# Fitting a minibinder to a cupin domain

The surface this binder covers is a stretch of strands and loops where acidic side chains lie among prolines and aromatic rings. It belongs to an (S)-ureidoglycine aminohydrolase cupin domain-containing protein from Hyphomicrobiales. Every structure here is computed, and every statement about binding is inferred from those models, with nothing measured.

Target: MTGIVRIDTSPLDRVADPIDPAKVLAGAPVTGTRPATEDDARGFYTGVWESAPGTWSVDYAEDELCVILVGRLRLTSEAGHAEEFSAGQSFVIPRGFRGTWETIEPVRKIYAILTA

Starting binder: QSQFVKIRKLVRKIKKRLEKKGIEPGKVSDEELRKLIKEFLDEKLPKGEITEFEEEMIFQQVKEEFKEGKGYLLQ

Backbone model:
Amino acid sequence: MTGIVRIDTSPLDRVADPIDPAKVLAGAPVTGTRPATEDDARGFYTGVWESAPGTWSVDYAEDELCVILVGRLRLTSEAGHAEEFSAGQSFVIPRGFRGTWETIEPVRKIYAILTA
Amino acid sequence: QSQFVKIRKLVRKIKKRLEKKGIEPGKVSDEELRKLIKEFLDEKLPKGEITEFEEEMIFQQVKEEFKEGKGYLLQ
Repeated sequence: MTGIVRIDTSPLDRVADPIDPAKVLAGAPVTGTRPATEDDARGFYTGVWESAPGTWSVDYAEDELCVILVGRLRLTSEAGHAEEFSAGQSFVIPRGFRGTWETIEPVRKIYAILTA
Repeated sequence: QSQFVKIRKLVRKIKKRLEKKGIEPGKVSDEELRKLIKEFLDEKLPKGEITEFEEEMIFQQVKEEFKEGKGYLLQ
């Protein structure tokens, strides 16, 4: 039992972290995070993230699994290829992905990030 | 989301350095804290690796967690 990390998927108390203004394309997006696993030695991070509506550019240096619990978002690549995801759907953003993240309806997701 | 992981990792490392240096949370000013953070970042990272926005986010989180005693996980 020791060593198992429970992920608390309840709504965050605060969703107020700004996105870098230089990256914002639309709206005034803010985010929040409740970390669960923070394993610097292995480069493995898990938790829950929330986002208010807005659009910003992204440039992924790490792989990220996203499991959408609530809301709706759209990811668009530099080539213009767009996919929408909503509650119940999951996807992986591979490292090297460049494009935009748009939160259409407020999002809550479980994330797992591999940096190594 | 990778911005968050990068910032959190640096915040944890900076807090550890401040503890090792014996910096007292209740006695460090915001200006001194910014200086200590900048010194850490300049020492440990390539030039240009951290934006001004990211540095401000690091400062705000270190201030909340080290100086004010709040934990991000406690939120």

The 75-residue binder meets the target mainly through its N-terminus and its first and third helices. Each trial makes one mutation in the working design, the best sequence so far, and is judged against it.

## Trial 1

Q: Should I prioritize a binder with asparagine in place of Gln1?

A: There is no particular reason to; predicted binding is about unchanged. At the binder's N-terminus, Gln1 hydrogen-bonds to target Trp49 and rests against Glu64, Tyr111 and Ile113. The shorter asparagine only grazes this area, which suggests those contacts contribute little. Gln1 stays.

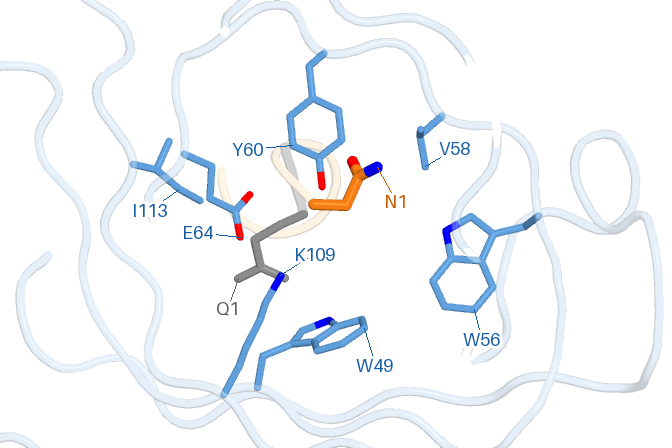
Asparagine (orange) in place of Gln1 (gray), with target residues in blue, including Trp49, Glu64 and Ile113. The close-ups each come from a single predicted structure, whose polar contacts are dashed; only those that persist from model to model count as bonds in the text.

## Trial 2

Q: What would you expect from isoleucine in place of Phe4?

A: Expect roughly unchanged binding. Phe4, in the first helix, lies against target Thr33 and Pro35, while isoleucine reaches only Thr33. A smaller nonpolar side chain apparently suffices here, but the working design keeps Phe4.

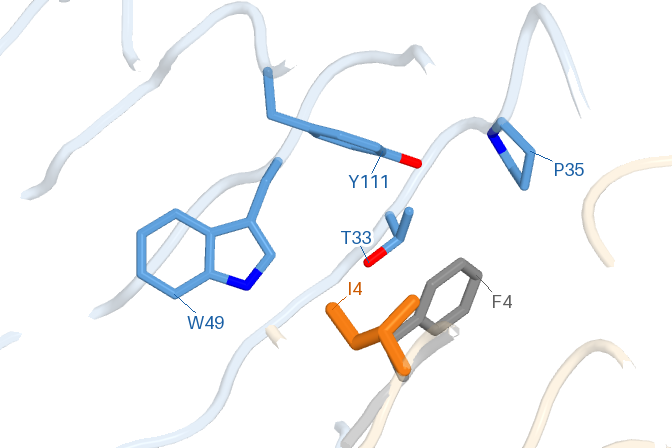
Isoleucine in place of Phe4, with target Thr33, Pro35, Trp49 and Tyr111.

## Trial 3

Q: True or false: with glutamate in place of Arg12, predicted binding falls below that of the working design.

A: True, it is predicted to bind less well. From the first helix, Arg12 forms salt bridges with target Glu38 and Asp40. Glutamate loses both and brings its negative charge close to Glu38, so repulsion is a likely cause. The mutation is dropped.

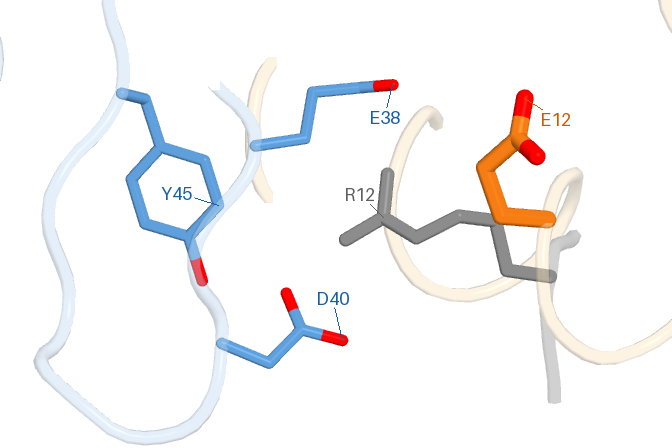
Glutamate in place of Arg12, with target Glu38, Asp40 and Tyr45.

## Trial 4

Q: Is the interaction likely to be reinforced by histidine in place of Arg12?

A: Yes, the models say it is reinforced. Histidine trades the salt bridges for hydrogen bonds and packing with the same target residues, Glu38 and Asp40. Binder Val5 also gains contact with target Glu62 and Thr115, while binder Lys9 leaves Asp40. A compact hydrogen-bonding ring may fit this acidic spot better than a long, charged chain. His12 joins the working design.

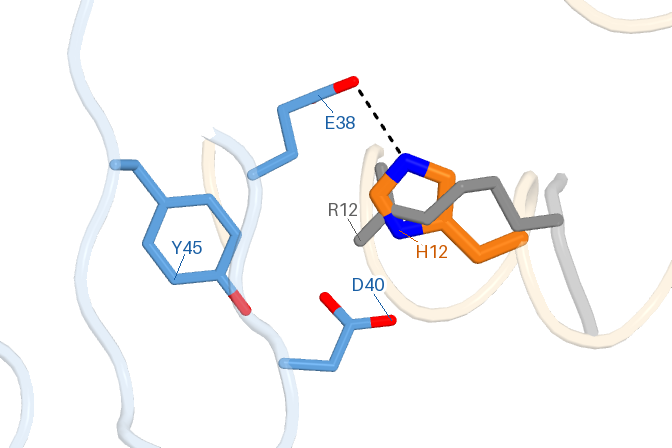
Histidine in place of Arg12, with target Glu38, Asp40 and Tyr45.

## Trial 5

Q: What does glutamine in place of Phe4 do to predicted affinity?

A: It reduces it. In the working design, Phe4 now nestles against target Thr33, Tyr111 and Ile113; glutamine keeps only Thr33. Since isoleucine is tolerated in trial 2, polarity seems a likelier problem than the missing ring. Phe4 stays.

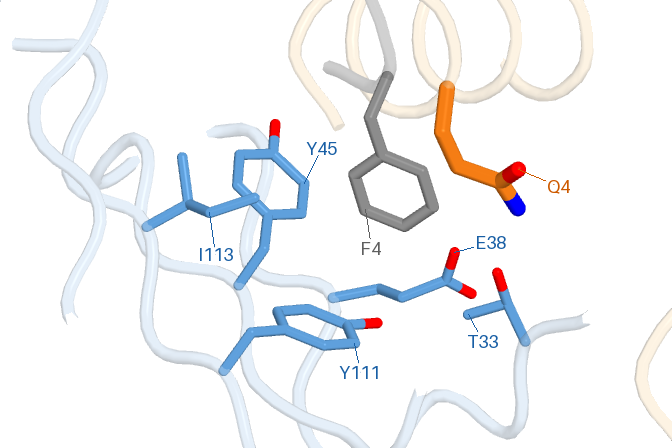
Glutamine in place of Phe4, with target Thr33, Tyr111 and Ile113.

## Trial 6

Q: If we put lysine in place of the binder's Glu64, do we lose affinity?

A: Yes, predicted affinity falls. Neither side chain holds a steady contact with the target from this third-helix position, so the contacts do not explain the loss. The glutamate is kept.

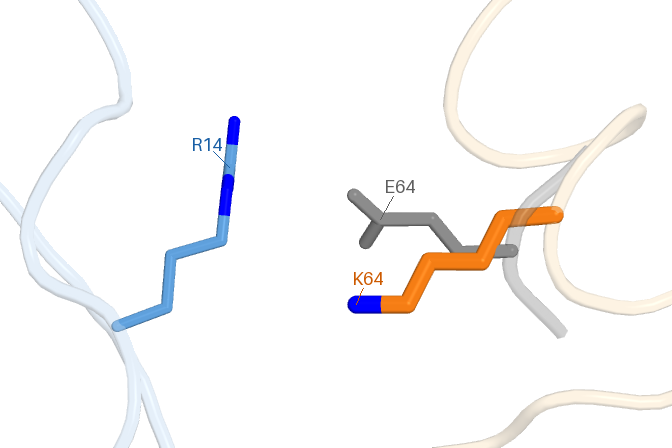
Lysine in place of binder Glu64, with target Arg14.

## Trial 7

Q: Should I prioritize a binder with tyrosine in place of Arg8?

A: No, deprioritize it; predicted binding falls sharply. Arg8, in the first helix, makes a salt bridge with target Glu38. Tyrosine leans on Glu38 and Pro35 but cannot pair charges, and the binder shifts on the target. The added packing seems a poor substitute for the salt bridge, and Arg8 remains.

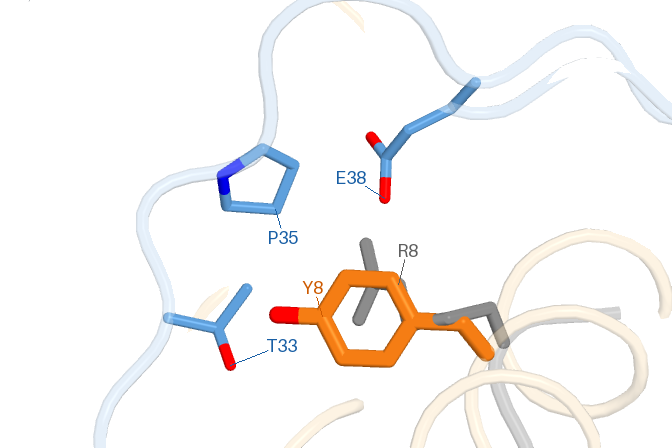
Tyrosine in place of Arg8, with target Thr33, Pro35 and Glu38.

## Trial 8

Q: What would you expect from histidine in place of Phe53?

A: Expect weaker binding, likely. From the third helix, Phe53 covers target Pro18, Ile19, Asp20 and Pro21. Histidine hydrogen-bonds to the backbone of Pro18 and Asp20, but it loses Ile19 and the binder moves. This proline-rich stretch probably prefers a nonpolar ring. Phe53 stays.

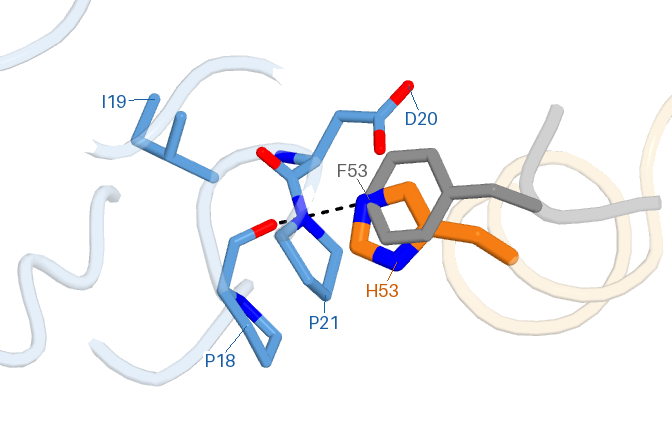
Histidine in place of Phe53, with target Pro18, Ile19, Asp20 and Pro21.

## Trial 9

Q: True or false: with glutamate in place of Gln1, predicted binding falls below that of the working design.

A: False; it is predicted to bind far better. The binder repositions, and its first residue leaves target Trp49 and Tyr111. Glu1 forms a salt bridge with target Lys23, lies against Val58 and Tyr60, and hydrogen-bonds to the backbone of Asp59. Binder Ser2 gains hydrogen bonds to target Asp59 and Glu62, and binder Gln3 gains one to Asp20, although Val5 and His12 give up some packing.

The new charge, which neither glutamine nor asparagine offers, plausibly anchors this network. Glu1 is carried forward.

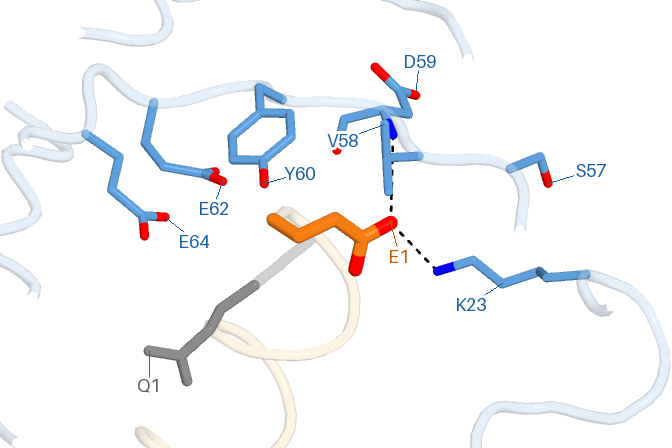
Glutamate in place of Gln1, with target Lys23, Val58, Asp59, Tyr60 and Glu62.

## Trial 10

Q: Is the interaction likely to be reinforced by glutamate in place of Tyr72?

A: No, it is likely undermined. Tyr72, in a loop near the binder's C-terminus, rests on target Pro35, whereas glutamate finds no lasting partner. Binder Glu1 also loses its hold on target Lys23, Val58 and Asp59, hinting that the ring helps steady the whole arrangement. Tyr72 is kept.

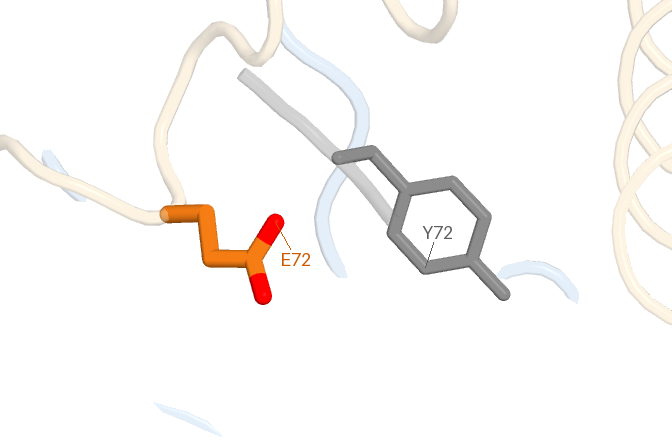
Glutamate in place of Tyr72, with the old binder laid onto the new pose and no target residue near enough to draw.

## Trial 11

Q: What does serine in place of Phe53 do to predicted affinity?

A: It lowers it. Serine merely brushes target Pro21, leaving the rest of phenylalanine's patch uncovered, and nearby binder Met57 loses contact with target Pro18. Together with the histidine result, this points to a need for nonpolar bulk. Phe53 remains.

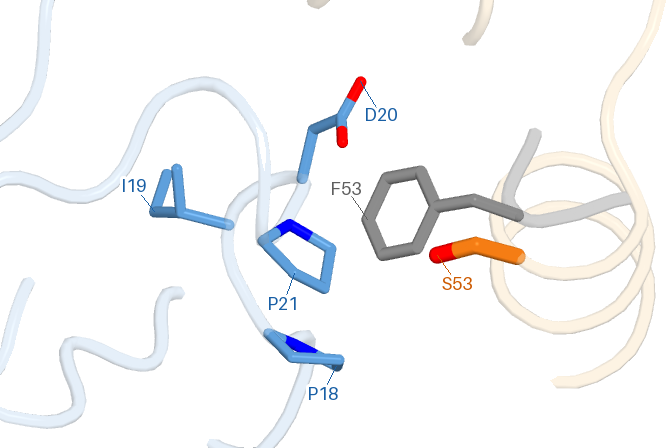
Serine in place of Phe53, with target Pro18, Ile19, Asp20 and Pro21.

## Trial 12

Q: If we put alanine in place of Lys13, do we lose affinity?

A: No, predicted affinity is about the same. Lys13, in the first helix, only skims target Asp40, and alanine makes no steady contact. Being near an opposite charge seems to count for little in this case. The working design keeps Lys13.

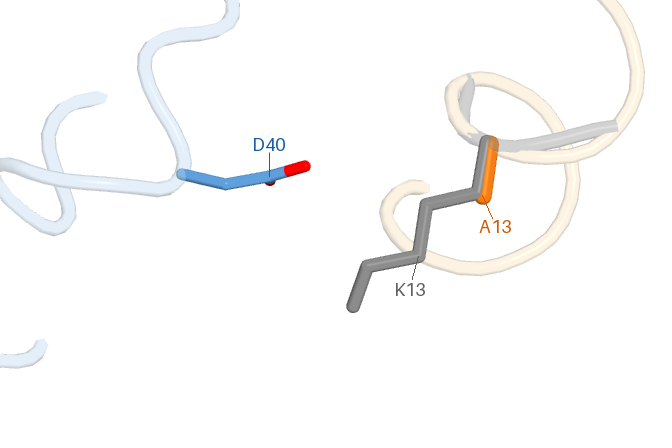
Alanine in place of Lys13, with target Asp40.

## Trial 13

Q: Should I prioritize a binder with threonine in place of Tyr72?

A: No, deprioritize it; predicted binding falls. Like glutamate, threonine fails to keep the contact with target Pro35, and binder Glu1 again lets go of target Lys23. Because a neutral and a charged replacement behave alike, the missing ring is the likelier cause. Tyr72 stays.

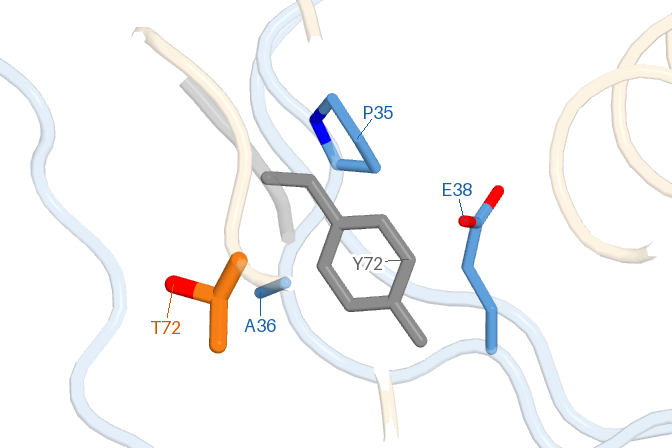
Threonine in place of Tyr72, with target Pro35, Ala36 and Glu38.

## Trial 14

Q: What would you expect from arginine in place of His12?

A: Expect much weaker binding, probably. His12 now sits against target Glu38 and hydrogen-bonds to its backbone. Arginine restores the salt bridges to Glu38 and Asp40, but binder Glu1 loses its contacts with target Lys23, Val58 and Asp59. An attractive local pairing may thus come at the cost of the fit elsewhere. His12 is kept.

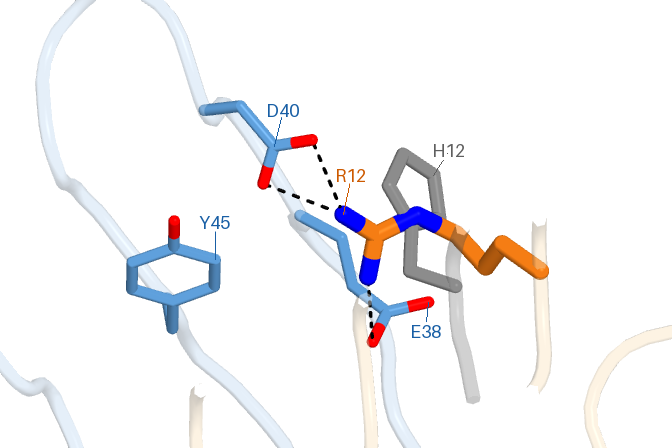
Arginine in place of His12, with target Glu38, Asp40 and Tyr45.

## Trial 15

Q: True or false: with lysine in place of Glu65, predicted binding falls below that of the working design.

A: True, and by a wide margin in the models. Glu65, in the third helix, touches target Pro35. With lysine, the binder cannot be placed on the target with any confidence, so there are no new contacts to explain the loss. Glu65 remains.

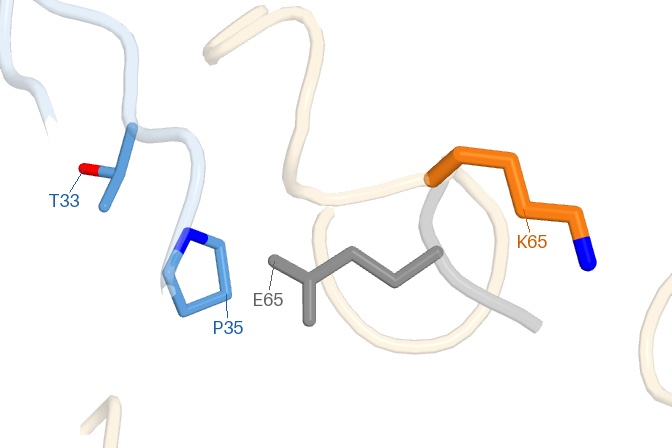
Lysine in place of Glu65, with the variant laid onto the earlier design's pose beside target Thr33 and Pro35.

## Trial 16

Q: Is the interaction likely to be reinforced by proline in place of Lys9?

A: No, it is likely undermined severely. Lys9 lies against target Tyr45, while proline meets Asp40 instead. The binder shifts, and its Glu1 and Ser2 lose hydrogen bonds to target Asp59. Proline lacks the backbone NH that a helix relies on, so it probably distorts the first helix. Lys9 stays.

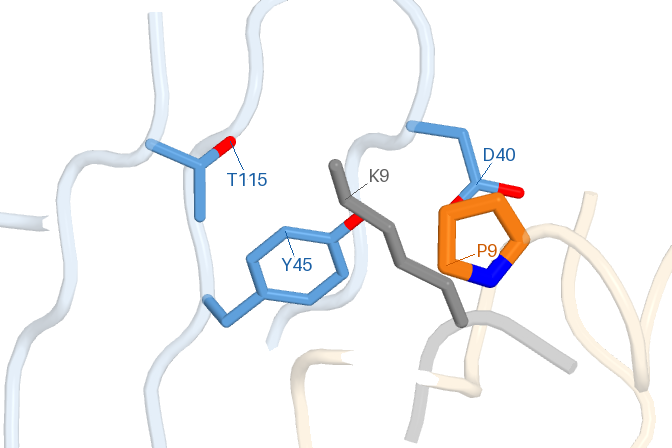
Proline in place of Lys9, with target Asp40, Tyr45 and Thr115.

## What the target wants from a binder

The best design is the one from trial 9, with glutamate in place of Gln1 and histidine in place of Arg12. It is predicted to bind far better than the starting binder, and its interface is modelled with confidence.

Final binder: ESQFVKIRKLVHKIKKRLEKKGIEPGKVSDEELRKLIKEFLDEKLPKGEITEFEEEMIFQQVKEEFKEGKGYLLQ

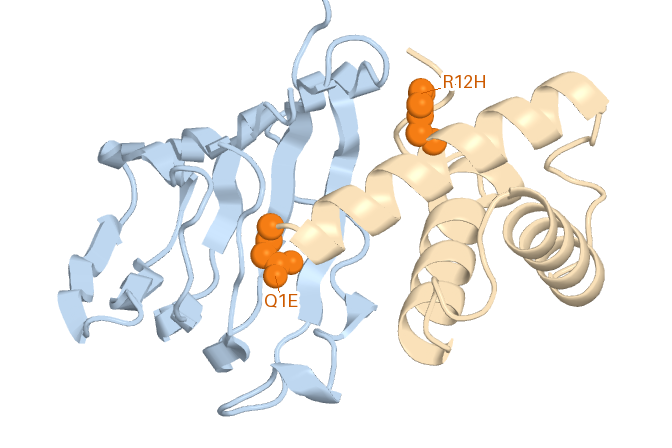
The final complex, with the target pale blue, the binder pale orange and the side chains that differ from the start as orange spheres.

At the binder's N-terminus, the predictions favor a glutamate that pairs with target Lys23, supported by hydrogen bonds from binder Ser2 and Gln3. Along the first helix, they favor a nonpolar residue at position 4, where phenylalanine meets target Thr33, Trp49, Tyr111 and Ile113. Facing target Glu38, they favor arginine at position 8 and histidine at 12. Position 13 tolerates alanine.

Elsewhere, they favor aromatic rings against the target's prolines: binder Phe53 over Pro18 and Pro21, and binder Tyr72 on Pro35. They also favor keeping binder Glu64, which pairs with target Arg14 in the final model, and binder Glu65.

The predictions argue against polar replacements at binder positions 4, 53 and 72, tyrosine at 8, proline at 9, glutamate or arginine at 12, and lysine at 64 or 65.